Biochemist: We have an antibody Fv designed against an ArsR family transcriptional regulator from Pseudomonadota.

Target: MTYSESVAADRRLLILRALRESHEYTAAARLLRVFLGSFGRPVSADLVESELAWLAEQGLVTIRAGGETIATLTPRGADAANGLTRVPGVRRPEPGE

Starting design: VH: QVQLQESGPGLVKPSETLSLTCTVSGFSVRNNKWHWVRQAPGKGLEWLGVIMNGRRTQYNTPFTSRLTISVDTSKNQFSLKLSSVTAADTAVYYCAREEDESLQHWGQGTLVTVSS VL: EIVLTQSPDFQSVTPKEKVTITCRASQSVGKHLHWYQQKPDQSPKLLIKHASTLESGIPSRFSGSGSGTDFTLTINSLEAEDAATYYCQQGYDAPLTFGQGTKLEIK

How does the antibody sit?

Structural biologist: Light Y92 pairs with the backbone of target Y3 and S4, while heavy E98 and light L96 rest against Y3. Heavy N31 and N53 hydrogen-bond to target R41, and heavy D100 and R56 form salt bridges with target R11 and E94, respectively. Numbering runs sequentially along each chain. All structures and outcomes here are computed, with no experimental confirmation.

Biochemist: The first trial combines heavy Q58V, heavy E98Y and light D93H. Q58 grazes target Y3, E98 hydrogen-bonds to it, and D93 lies against target T2. What's the effect on binding?

Structural biologist: Strongly negative, in the prediction, with no reliable pose. Tyrosine may crowd target Y3, though any of the mutations could be responsible.

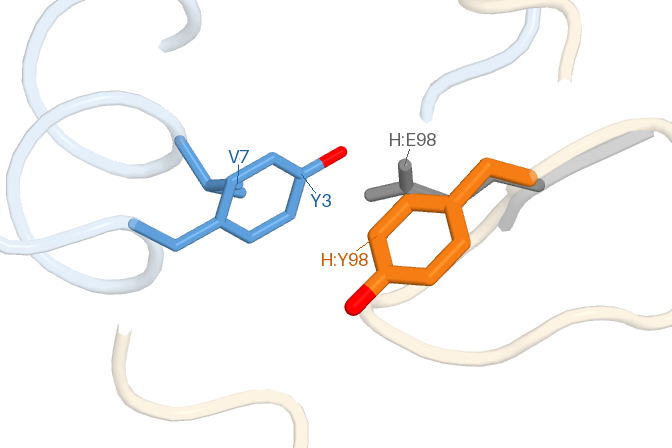
Heavy E98Y is overlaid on the earlier pose near target Y3 and V7, with the old side chain gray, the new orange and the target blue. The close-ups each come from a single predicted structure, whose polar contacts are dashed; the text goes by what most predictions agree on, which may be fewer bonds.

Biochemist: Back on the starting design, do heavy N32A and R55K weaken binding? N32 skims target G40, and R55 skims target E94 and P95.

Structural biologist: They're predicted to strengthen it, in fact, giving the best design so far. A32 brushes target F39 and R41, K55 brushes P95, and heavy F27 settles against target S38. A smaller residue at 32 may help its loop fit.

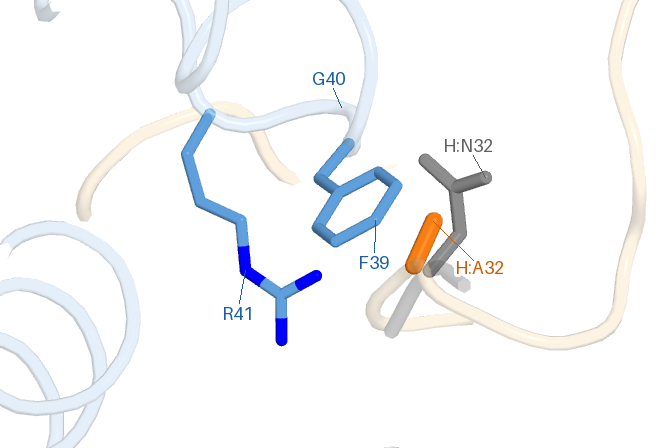
Heavy N32A is shown with target F39, G40 and R41.

Biochemist: Does adding heavy A32G, R56S and Q58H make it stick better? Of these, only R56 has a substantial contact, its bridge to target E94.

Structural biologist: Yes, modelled binding improves, so all three carry forward. S56 hydrogen-bonds to E94, while G32 and H58 make no steady contact. Heavy N53 gains a hydrogen bond to target D10, and heavy F27 leaves target S38. Removing a positive charge near target R91 may help.

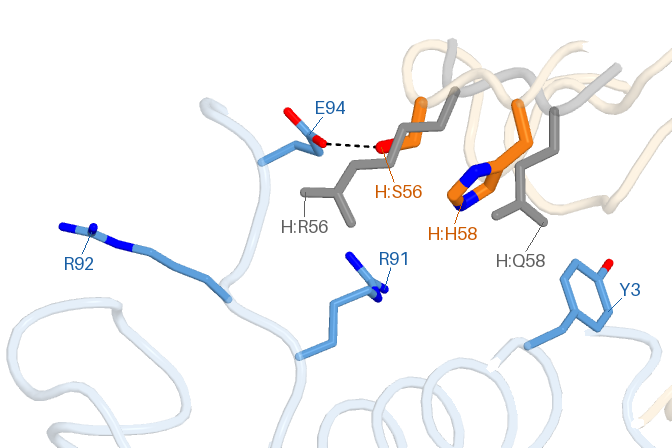
Heavy R56S and Q58H are shown with target Y3, R91, R92 and E94.

Biochemist: Characterise heavy K33M with light D93H. K33 sits near the similarly charged target R41, and D93 touches target T2.

Structural biologist: Severely impaired predicted binding. M33 meets target V7 and H93 stays against T2, but heavy N31 loses its bond to target R41. That loss, or replacing D93, may outweigh any relief of repulsion.

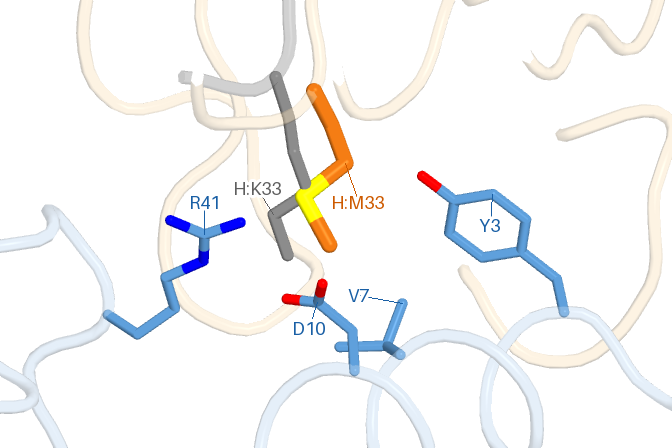
Heavy K33M is shown with target Y3, V7, D10 and R41.

Biochemist: How would you describe the impact of heavy S56H and E99Q? S56 bonds to target E94, and E99 rests on target P42.

Structural biologist: Very negative, the prediction suggests. Yet H56 still bonds to E94 and Q99 still meets P42, so the contacts don't explain it.

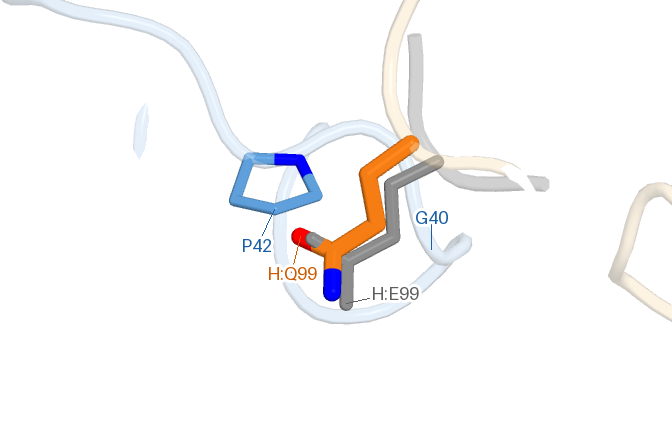
Heavy E99Q is shown with target G40 and P42.

Biochemist: Heavy D100 bridges to target R11, and light L96 touches target Y3. What's the effect of D100I with L96H?

Structural biologist: Sharply negative, as computed, with no dependable pose. Losing a charge pair and making a hydrophobic contact polar could both hurt.

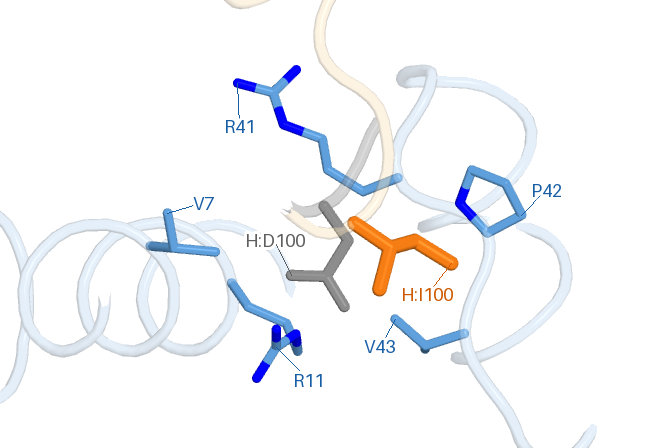
Heavy D100I is overlaid on the earlier pose near target V7, R11 and P42.

Biochemist: Do heavy R97H and E101Q make a weaker binder? R97 grazes target G40, and E101 lies against target S4 and V7.

Structural biologist: Yes, far weaker by prediction, and its placement is uncertain. Those charged residues may help shape heavy CDR3.

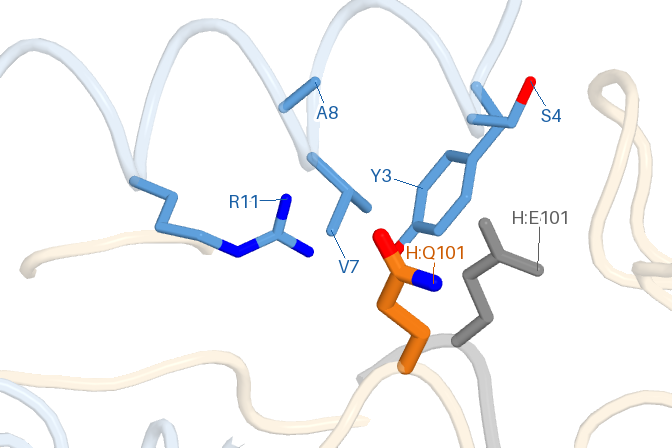
Heavy E101Q is overlaid on the earlier pose near target S4, V7 and R11.

Biochemist: Do heavy R97E and light D93E improve binding? The originals skim target G40 and rest on target T2, respectively.

Structural biologist: No, predicted binding gets much worse. E97 still skims G40, while E93 leaves T2 and only brushes target Y3. The charge reversal or the lost packing could be responsible.

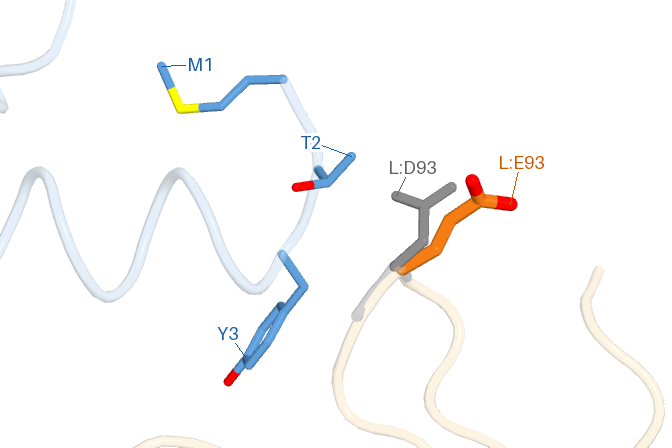
Light D93E is shown with target M1, T2 and Y3.

Biochemist: Characterise heavy H35M with E98L. H35 lightly touches target Y3, E98's hydrogen-bond partner.

Structural biologist: Greatly impaired binding is expected, and no trustworthy pose emerges. Leucine's side chain cannot supply that hydrogen bond, which may contribute.

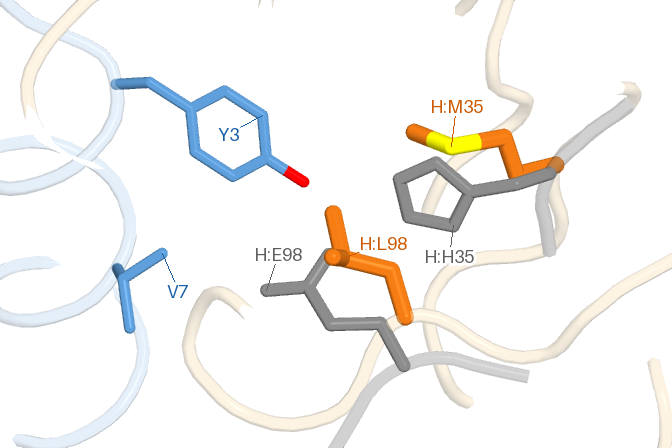
Heavy E98L and H35M are overlaid on the earlier pose near target Y3 and V7.

Biochemist: How would you describe heavy G32A with K33F? G32 has no steady contact, and K33 remains near target R41.

Structural biologist: Positive, by prediction, and this becomes the best design so far. F33 lies against target V7 and D10, A32 brushes R41, and heavy M52 now meets target Y3. The ring plausibly replaces repulsion with packing, though alanine may share the credit.

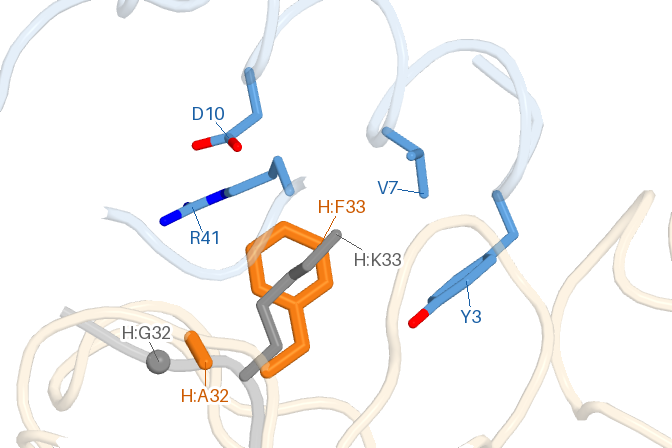
Heavy K33F and G32A are shown with target Y3, V7, D10 and R41.

Biochemist: From there, what's the effect of heavy F33E, heavy E101H and light L96V? F33 covers target V7 and D10, E101 touches target S4, and L96 touches target Y3.

Structural biologist: Strongly negative, as modelled, without a settled pose. Glutamate could repel target D10, and valine may fall short of Y3.

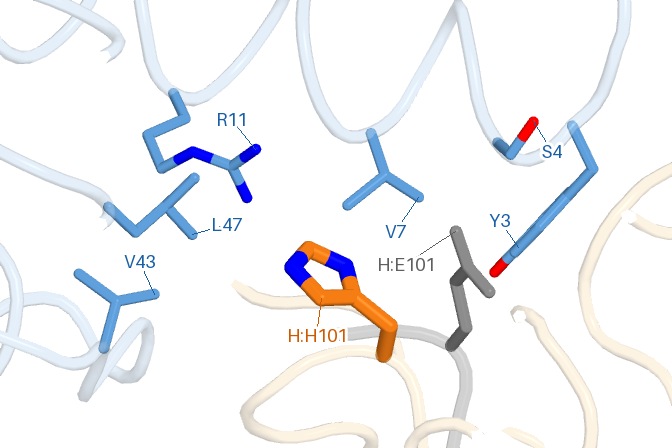
Heavy E101H is overlaid on the earlier pose near target S4, V7 and R11.

Biochemist: Do heavy A32R and light D93F weaken it? A32 grazes target R41, and D93 contacts target T2.

Structural biologist: Yes, it's predicted to be weaker. R32 bonds to the backbone of target S38 and F39, and F93 keeps T2, but heavy F27 and N31 lose their packing against F39. Arginine may displace its neighbours, and it brings positive charge near target R41.

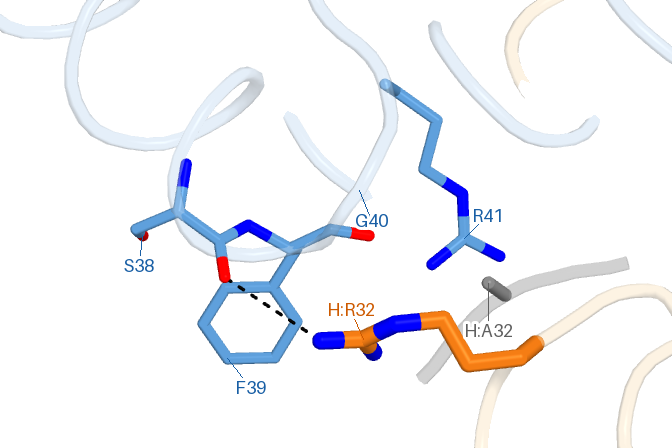
Heavy A32R is shown with target S38, F39, G40 and R41.

Biochemist: Does it stick better with heavy N53E, heavy E99A and light G91V? N53 bonds to target D10 and R41, E99 meets target P42, and G91 skims target Y3 and S4.

Structural biologist: No, computed binding is far worse. A99 and V91 keep similar contacts. E53 bridges to target R41 and R91 but sits near the acidic D10, and heavy D100 loses its bridge to target R11. Those costs may outweigh the new pairs.

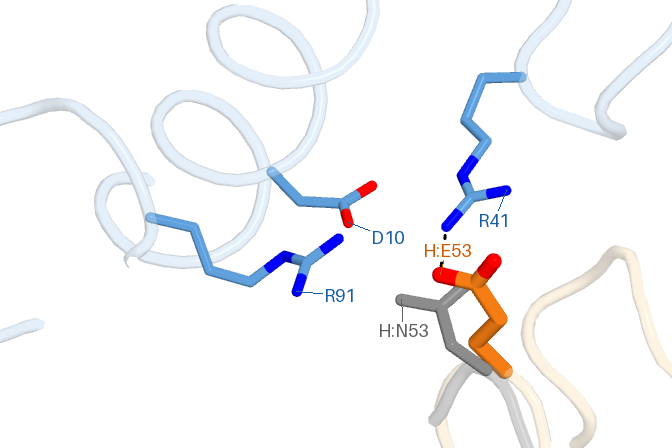
Heavy N53E is shown with target D10, R41 and R91.

Biochemist: Characterise heavy N53I with light H32Y. N53 has those same hydrogen bonds, and H32 rests against target S4.

Structural biologist: Badly impaired binding, in the model. Y32 keeps the S4 contact, while I53 lies against target R41 and R91. Despite gains elsewhere, packing probably cannot replace asparagine's hydrogen bonds.

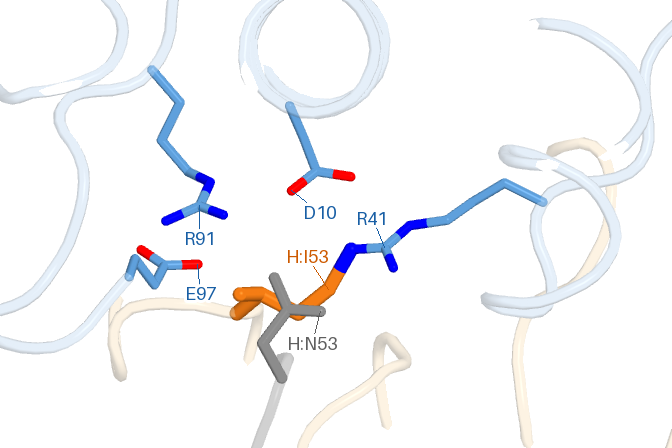
Heavy N53I is shown with target D10, R41 and R91.

Biochemist: How would you describe heavy F27Y with F33Y? F27 currently lies along target S38, F39 and G40, and F33 against target V7 and D10.

Structural biologist: Negative, according to the prediction. Y27 bonds to the backbone of S38 and G40, and Y33 to D10, but the V7 packing goes, as does heavy M52's against target Y3. The new bonds may not repay burying the hydroxyls.

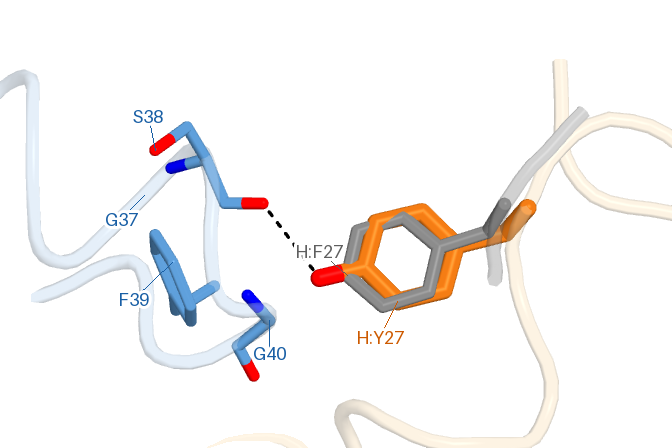
Heavy F27Y is shown with target G37, S38, F39 and G40.

Biochemist: Which design comes out best overall?

Structural biologist: The one carrying heavy N32A, K33F, R55K, R56S and Q58H. It has a confidently modelled interface and far better predicted binding than the start.

Its sequence: VH: QVQLQESGPGLVKPSETLSLTCTVSGFSVRNAFWHWVRQAPGKGLEWLGVIMNGKSTHYNTPFTSRLTISVDTSKNQFSLKLSSVTAADTAVYYCAREEDESLQHWGQGTLVTVSS VL: EIVLTQSPDFQSVTPKEKVTITCRASQSVGKHLHWYQQKPDQSPKLLIKHASTLESGIPSRFSGSGSGTDFTLTINSLEAEDAATYYCQQGYDAPLTFGQGTKLEIK

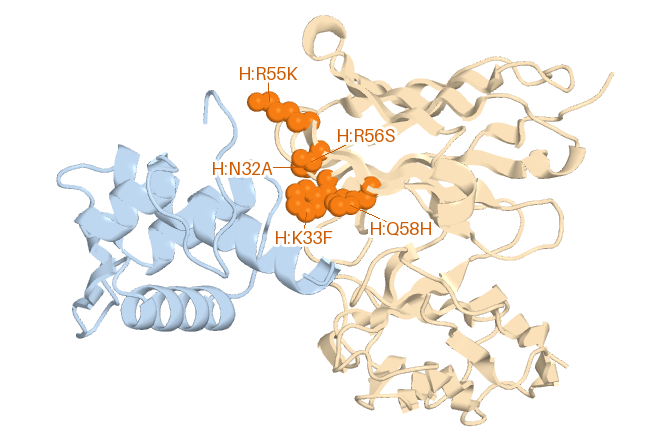
The final complex shows the target in pale blue and the binder in pale orange, with side chains that differ from the start as orange spheres.

Biochemist: So what does this target want from a binder?

Structural biologist: The mutations always come in groups, so individual preferences are inferences. The predictions favor surrounding target Y3 with a hydrogen-bonding glutamate at heavy 98 and hydrophobic heavy M52 and light L96, while light Y92 pairs with the target backbone and light D93 rests on target T2. They favor phenylalanines at heavy 27 and 33, small residues at heavy 32 and 56, and a neutral amide at heavy 53 between target D10 and R41. They also favor keeping heavy R97 through E101 intact, including D100's bridge to target R11. They disfavor positive charge near target R41, and new polar contacts gained at the expense of existing packing.